# Designing a nanobody against a bacterial HicB family protein

The target is a bacterial HicB family protein: MLVKAEAYYDGKFWCARGIGADFFTQGRTLDELLRNAKEAAGLHFAGSRPRGKALTLLLLSETEVPRGKTAAG

The starting nanobody, numbered sequentially rather than by an antibody scheme: QLQLVESGGGLVQAGGSMRLSCAASGSISGYPMGWHRQAPGKQRELVAAIGSRSTYYDDSVKGRFTISRDNTKNTVYLQMNSLKVEDTAVYYCARLDIANNWEPYWGQGTQVTVSS

This is the structural model for those sequences.
Amino acid sequence: MLVKAEAYYDGKFWCARGIGADFFTQGRTLDELLRNAKEAAGLHFAGSRPRGKALTLLLLSETEVPRGKTAAG
Amino acid sequence: QLQLVESGGGLVQAGGSMRLSCAASGSISGYPMGWHRQAPGKQRELVAAIGSRSTYYDDSVKGRFTISRDNTKNTVYLQMNSLKVEDTAVYYCARLDIANNWEPYWGQGTQVTVSS
């Protein structure tokens, strides 16, 4: 079963909000966010998840690619 | 061996409130916990669940029921407000095992009966 969430950094925490499902979580690092998002998605669908079906989390993030800085400076 | 023992059930009038407790014989820290219920002739259904940072509620109980936990006491609670006759069921506490496809480890159950 595919579950989607939008991920973003708010300046202090990494955050995840479900897309098509009403859940929200956060973490201090991206790794912590991923663990927490797996839990939140799992809780959200624990009663409706077909037995024996894996839950797959698609975490989407829009991130600007910064211009590189040279060490000339 | 883990044991989950529910308590706090009984008879209550519609519109009333009741708090269920689930005492675990071992640590529940790090495990998602759930409350399920089973009305006569129906399948057991998830009512509410709580993890380390998240909660879930079935639509039929949102705004009326609150799940909480105290990991230092190895206890999970279900506060039930504005009870309806339709909430009548045996309520089961469960430990949910993320590593084993969220398979529940069930408690013994406690009867909740809501009279009109």

Every structure and outcome here comes from computation, not from measurement.

## CDR2 and CDR3 against the target's helical face and loop

The first variant changes binder Ser54 to Val in CDR2 and Trp102 to Ile in CDR3. In this model, the pair appears to leave the nanobody worse at binding. In the parent sequence, Ser54 rests against target Ala40, while Trp102 covers target Glu39, Gly42, Leu43 and Arg49. The variant has no reliable placement, so neither replacement can be singled out.

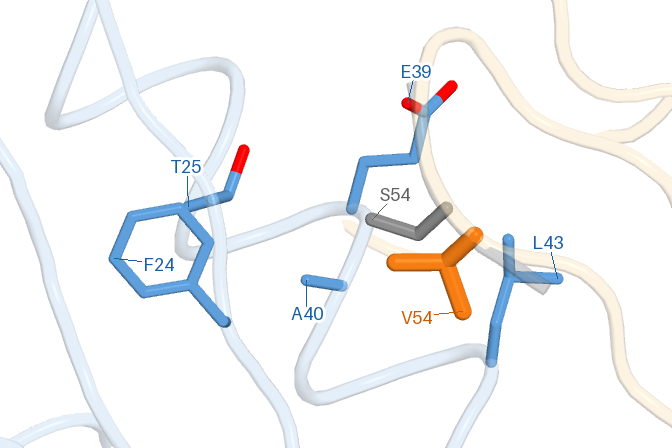
Binder Ser54 to Val near target Glu39, Ala40 and Leu43, with the old side chain gray, the new one orange and target residues blue. In every panel, a dashed line is a polar contact in that particular model; the text goes by what most predictions agree on, which may be fewer bonds.

So here's the deal with binder Asn101 to Gly in CDR3: it is predicted to bind far better, and it becomes the parent sequence. Asn101 hydrogen bonds to target Arg49, whereas Gly101 makes a backbone-to-backbone hydrogen bond with target Gly52. Binder Ile98 also settles onto target Glu39, Gly42 and Leu43, while binder Trp102 leaves the first two and binder Arg53 leaves target Asn36. Glycine's small size and backbone freedom probably let CDR3 seat differently.

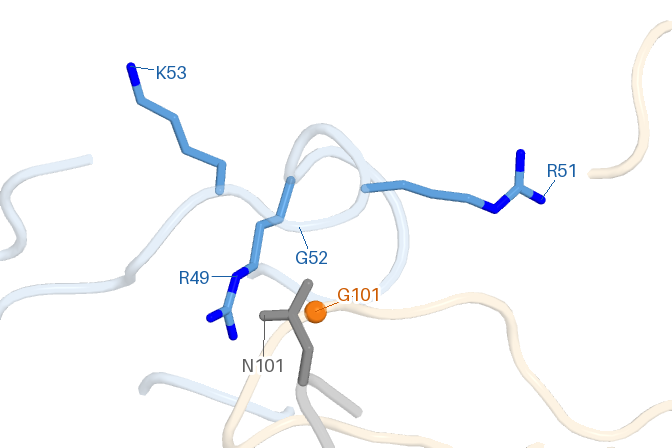
Binder Asn101 to Gly beside target Arg49, Arg51, Gly52 and Lys53.

Bottom line on binder Ser54 to Gly with Ile98 to Val: much poorer predicted binding. Ser54 has a backbone hydrogen bond to target Glu39 and sits against target Ala40, but Gly54 only grazes target Leu43. The shorter Val98 keeps its contacts with target Glu39 and Arg49 and loses Gly42 and Leu43. Some contacts form elsewhere, but binder Gly101 loses its backbone bond. Trimming either side chain could be loosening the fit.

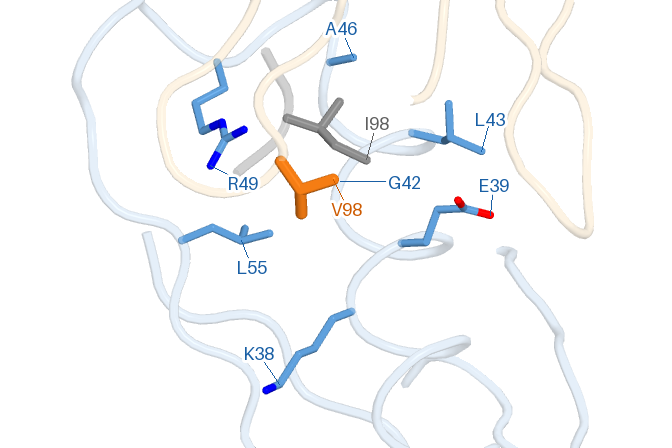
Binder Ile98 to Val near target Glu39, Gly42, Leu43 and Arg49.

In silico, the affinity of the binder Gly101 to Tyr variant declines sharply relative to the parent sequence. Tyrosine lies against target Arg49, Gly52 and Leu55, but the backbone bond to Gly52 disappears, as does the one from binder Ala99 to target Arg49. Added side-chain contact apparently cannot make up for lost backbone bonding along this loop.

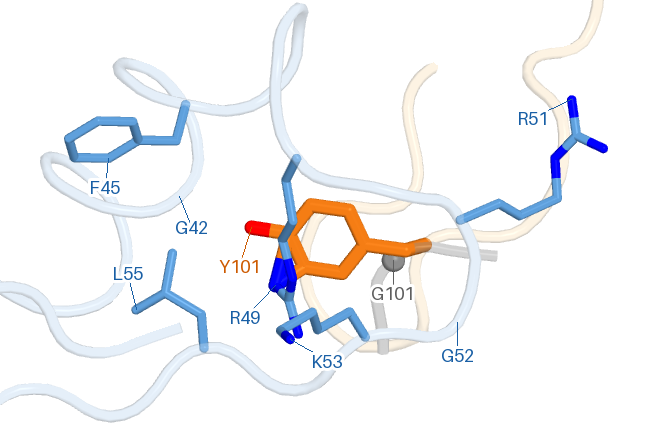
Binder Gly101 to Tyr among target Arg49, Gly52, Lys53 and Leu55.

In this model, binder Thr55 to Ile in CDR2 appears to leave binding no better or worse. Both side chains only skim target Leu43, so trading a hydroxyl for more hydrocarbon probably has little to act on. The parent sequence keeps Thr55.

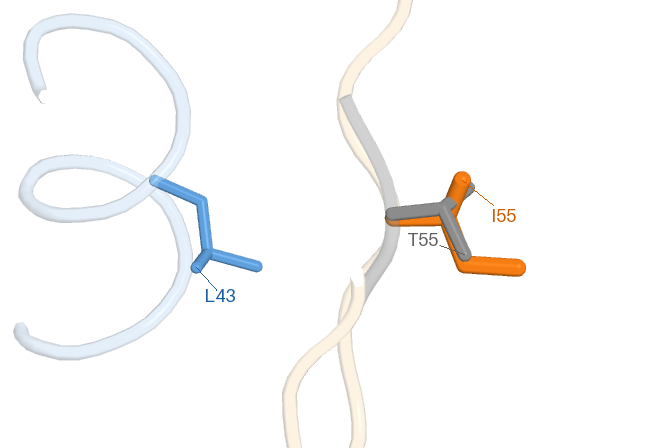
Binder Thr55 to Ile beside target Leu43.

Here's the deal with binder Asn100 to Asp plus Gly101 to Asp: the variant is predicted to bind far worse. In the parent sequence, Asn100 brushes target Arg49, Gly52 and Lys53, and Gly101 supplies the backbone bond. Acids might seem suited to this basic loop, but no dependable complex emerges. Losing glycine is a plausible cause, though it is not isolated here.

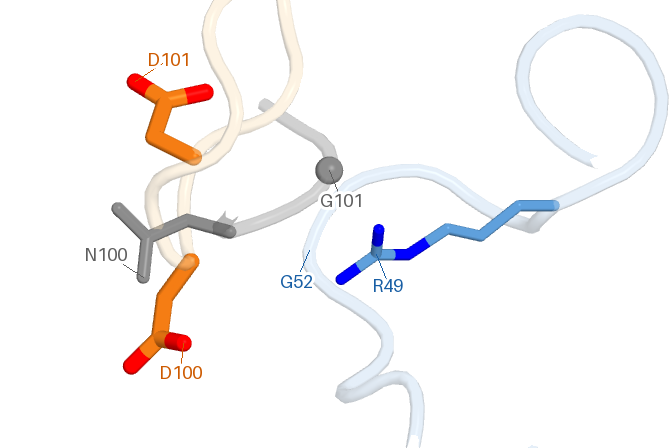
Binder Asn100 to Asp and Gly101 to Asp, overlaid on the parent's pose near target Arg49 and Gly52.

Bottom line on binder Ser54 to Arg with Gly101 to Asp: much weaker computed binding. A small residue against target Glu39 and Ala40 becomes long and charged, and the glycine bonded to target Gly52 acquires a side chain. Crowding could outweigh any attraction between arginine and Glu39, but the variant's placement is too uncertain to tell.

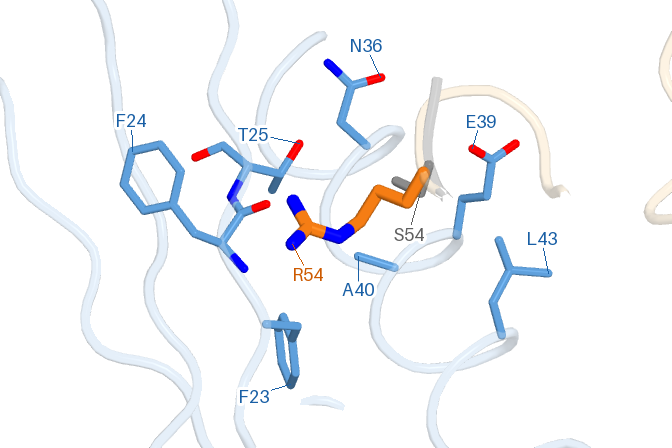
Binder Ser54 to Arg, overlaid on the parent's pose near target Thr25, Asn36, Glu39 and Ala40.

## Around target Asn36, Glu39 and Leu43

In silico, affinity declines when binder Tyr56 goes to Asn in CDR2. The tyrosine lies against target Leu43 and His44. Asparagine still touches both, and adds hydrogen bonds to their backbones and to the histidine side chain. The broad aromatic surface likely matters more than these bonds, since polar groups must give up water to form them.

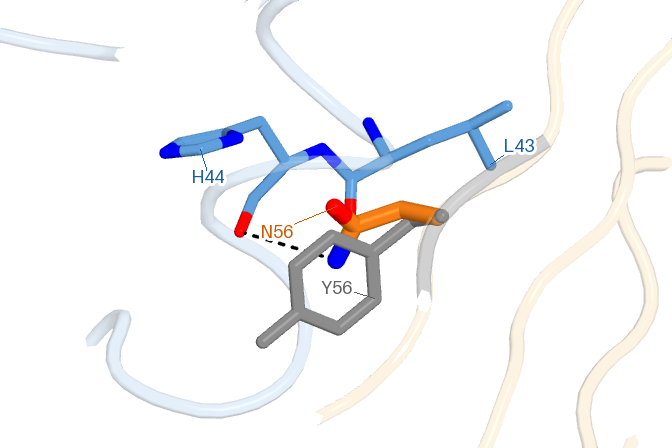
Binder Tyr56 to Asn against target Leu43 and His44.

In this model, binder Arg53 to Asn appears to leave binding about where it is, and the parent sequence stands. A salt bridge to target Glu32 gives way to packing and a hydrogen bond with target Asn36. The backbone bond to target Glu39 survives, although binder Ser52 loses its side-chain bond to that residue. The gains and losses may simply cancel.

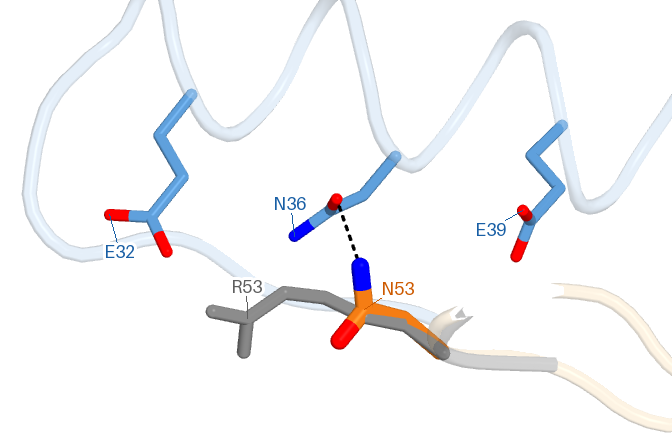
Binder Arg53 to Asn near target Glu32, Asn36 and Glu39.

So here's the deal with binder Arg53 to Val plus Trp102 to Gly: the variant is predicted to bind better, and both replacements enter the parent sequence. Val53 gives up the salt bridge to target Glu32, leans on target Asn36 and keeps the backbone bond to target Glu39. Trp102, by now resting on target Gly52, becomes a glycine that hardly reaches target Arg51, and binder Ala99 loses its bond to target Arg49. The benefit could come from compact packing in CDR2, less bulk in CDR3, or both.

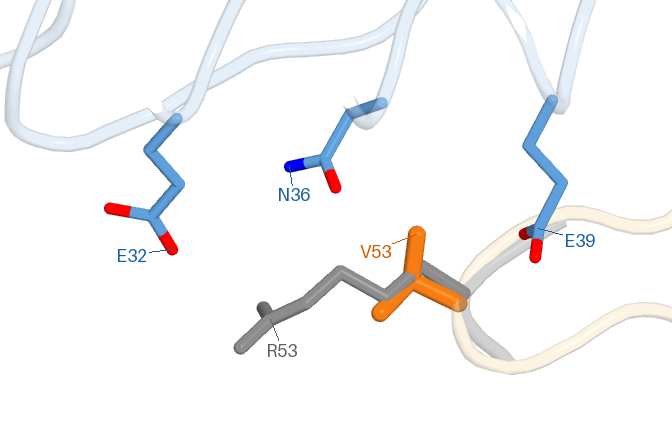
Binder Arg53 to Val near target Glu32, Asn36 and Glu39.

Bottom line on binder Ser52 to Asn: predicted binding is essentially unaffected. Serine hydrogen bonds to target Glu39 through both backbone and side chain, while asparagine keeps only the backbone bond. That suggests the hydroxyl is dispensable, though Ser52 stays in the parent sequence.

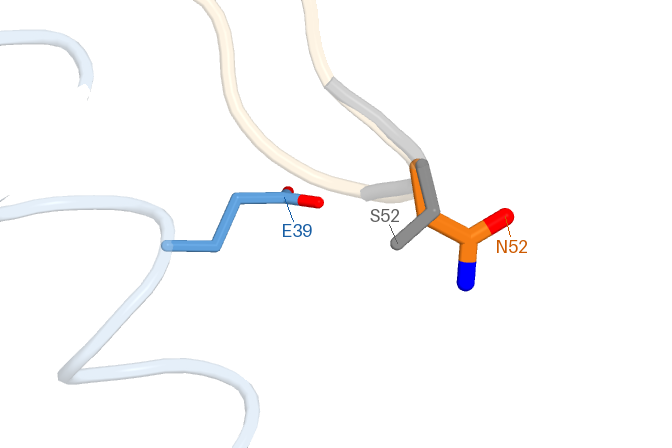
Binder Ser52 to Asn beside target Glu39.

In silico, combining binder Ala49 to Ile with Ser54 to Gln drops affinity far below that of the parent sequence. Ala49 sits against target Leu43, and Ser54 now nestles against target Glu39 and Ala40, bonding to Glu39 through backbone and side chain. The variant yields no trustworthy arrangement. Both replacements add bulk where CDR2 approaches the helical face, so lack of room is a reasonable guess.

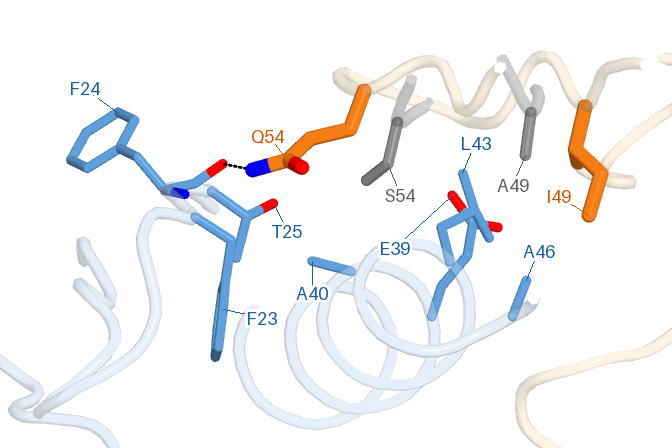
Binder Ala49 to Ile and Ser54 to Gln near target Glu39, Ala40, Leu43 and Ala46.

## From the helical face to the target's Arg49 loop

In this model, binder Ile50 to Tyr in CDR2 with Gly102 to Ala in CDR3 appears to make binding far worse. Before and after, position 50 has only marginal contact with target Leu43, and position 102 with target Arg51. Binder Ala99 even regains its backbone bond to target Arg49. The contacts do not explain this loss.

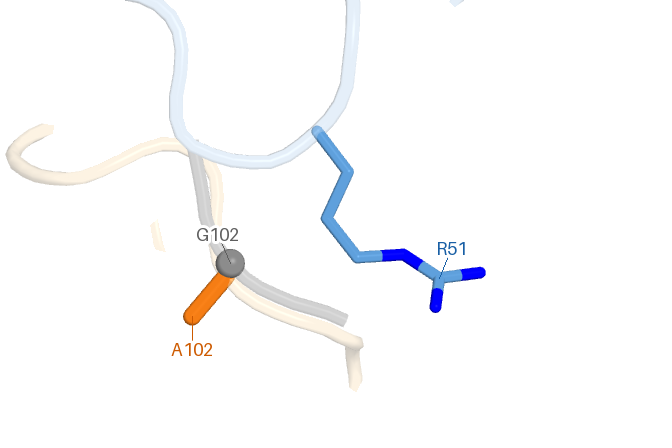
Binder Gly102 to Ala beside target Arg51.

Here's the deal with binder Ser52 to Ile plus Gly101 to Ser: the variant is expected to bind worse. Ile52 retains only the backbone bond to target Glu39. Ser101 keeps the bond to target Gly52, packs along the loop, and adds hydrogen bonds to target Arg49 and the Lys53 backbone. However, binder Ile98 comes away from Glu39. A looser hold on the helical face may outweigh the gains at the loop, and either replacement could be responsible.

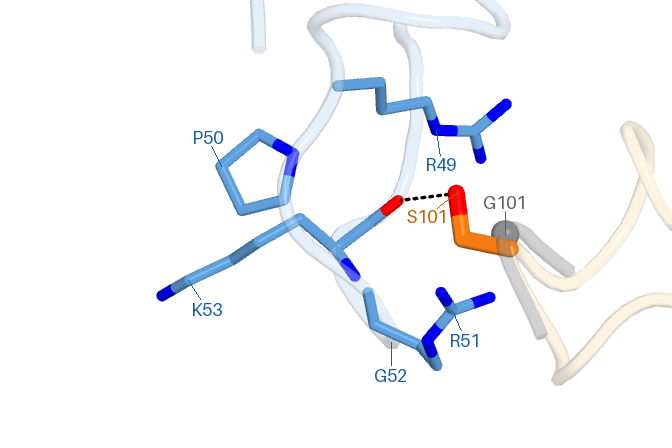
Binder Gly101 to Ser along the target loop from Arg49 to Lys53.

Bottom line on binder Leu96 to Tyr in CDR3: much poorer modelled binding. Leucine scarcely reaches target Ala46, while tyrosine presses against it, and binder Pro32 gains contact with target Leu43. Meanwhile, binder Ser54 and Ile98 stop packing against target Glu39, and binder Gly101 loses its bond to target Gly52. The larger ring seems to shift both CDRs out of position.

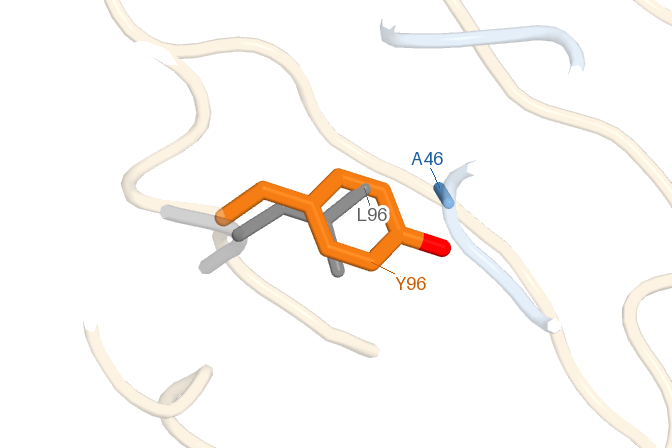
Binder Leu96 to Tyr beside target Ala46.

In silico, affinity falls steeply with binder Ala49 to Tyr plus Ile98 to Lys. Both original residues touch target Leu43, and Ile98 also covers target Glu39 and Gly42 and makes a backbone bond to target Arg49. No credible binding geometry emerges for the variant. A bulky ring in alanine's space or a charge on a largely nonpolar patch could each be costly.

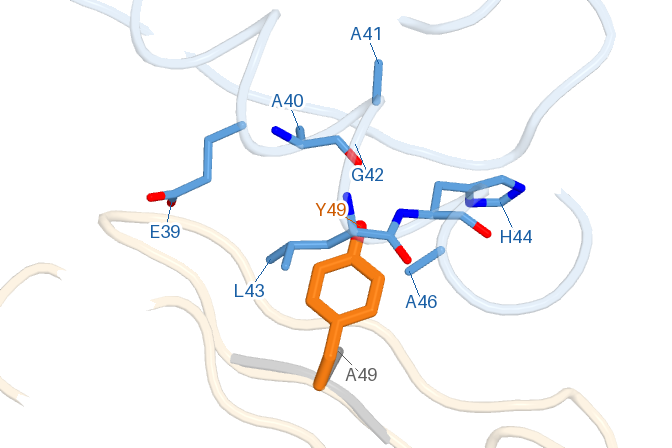
Binder Ala49 to Tyr, overlaid on the parent's pose near target Gly42, Leu43, His44 and Ala46.

In this model, binder Asn100 to Tyr appears to leave binding on par with the parent sequence, which keeps Asn100. Either residue makes only glancing contact with target Arg49, Gly52 and Lys53, so the ring probably finds room without adding anything useful.

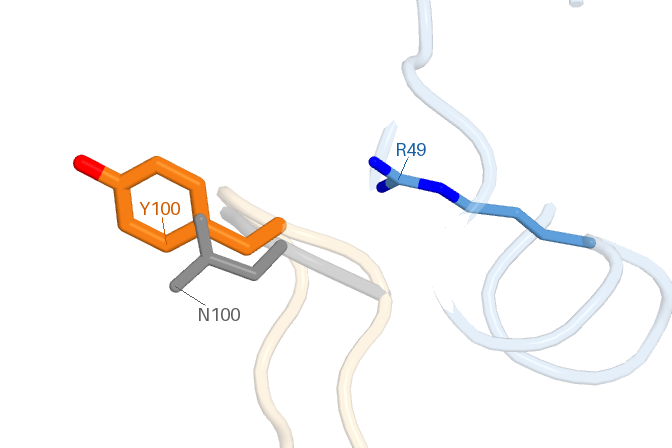
Binder Asn100 to Tyr beside target Arg49.

## The interface as a whole

The best design carries binder Arg53 to Val, Asn101 to Gly and Trp102 to Gly: QLQLVESGGGLVQAGGSMRLSCAASGSISGYPMGWHRQAPGKQRELVAAIGSVSTYYDDSVKGRFTISRDNTKNTVYLQMNSLKVEDTAVYYCARLDIANGGEPYWGQGTQVTVSS

It is predicted to bind far better than the starting nanobody, with moderate confidence in the modelled interface.

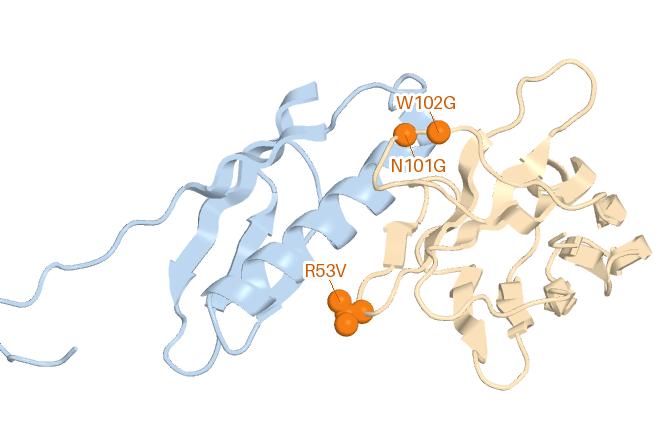
The final complex, with the target pale blue, the binder pale orange and side chains that differ from the start as orange spheres.

On the target's helical face, the predictions favor close, largely nonpolar packing. Binder Ile98 covers target Glu39, Gly42 and Leu43, the aromatic binder Tyr56 lies on target Leu43 and His44, and small residues occupy binder positions 49 and 54. The cases for Ala49, Ser54 and Ile98 rest on paired replacements, so they are less certain. The backbone of binder residues 52 to 54 holds target Glu39, with some side-chain latitude at 52 and 53.

At the target loop, the predictions most clearly favor glycine at binder position 101, bonded backbone to backbone with target Gly52. Binder Glu103 forms a salt bridge with target Arg51, which also supports binder Pro104. In the binder's framework, Leu46 meets target Ala46 and Gly47, and Lys62 pairs with target Asp22. No variant tests these supporting positions.

The predictions argue against adding bulk at binder positions 49, 54, 96 and 101, shortening or charging Ile98, or trading the Tyr56 ring for a small polar group. They favor keeping the existing packing and backbone bonds intact over collecting extra contacts at any one residue.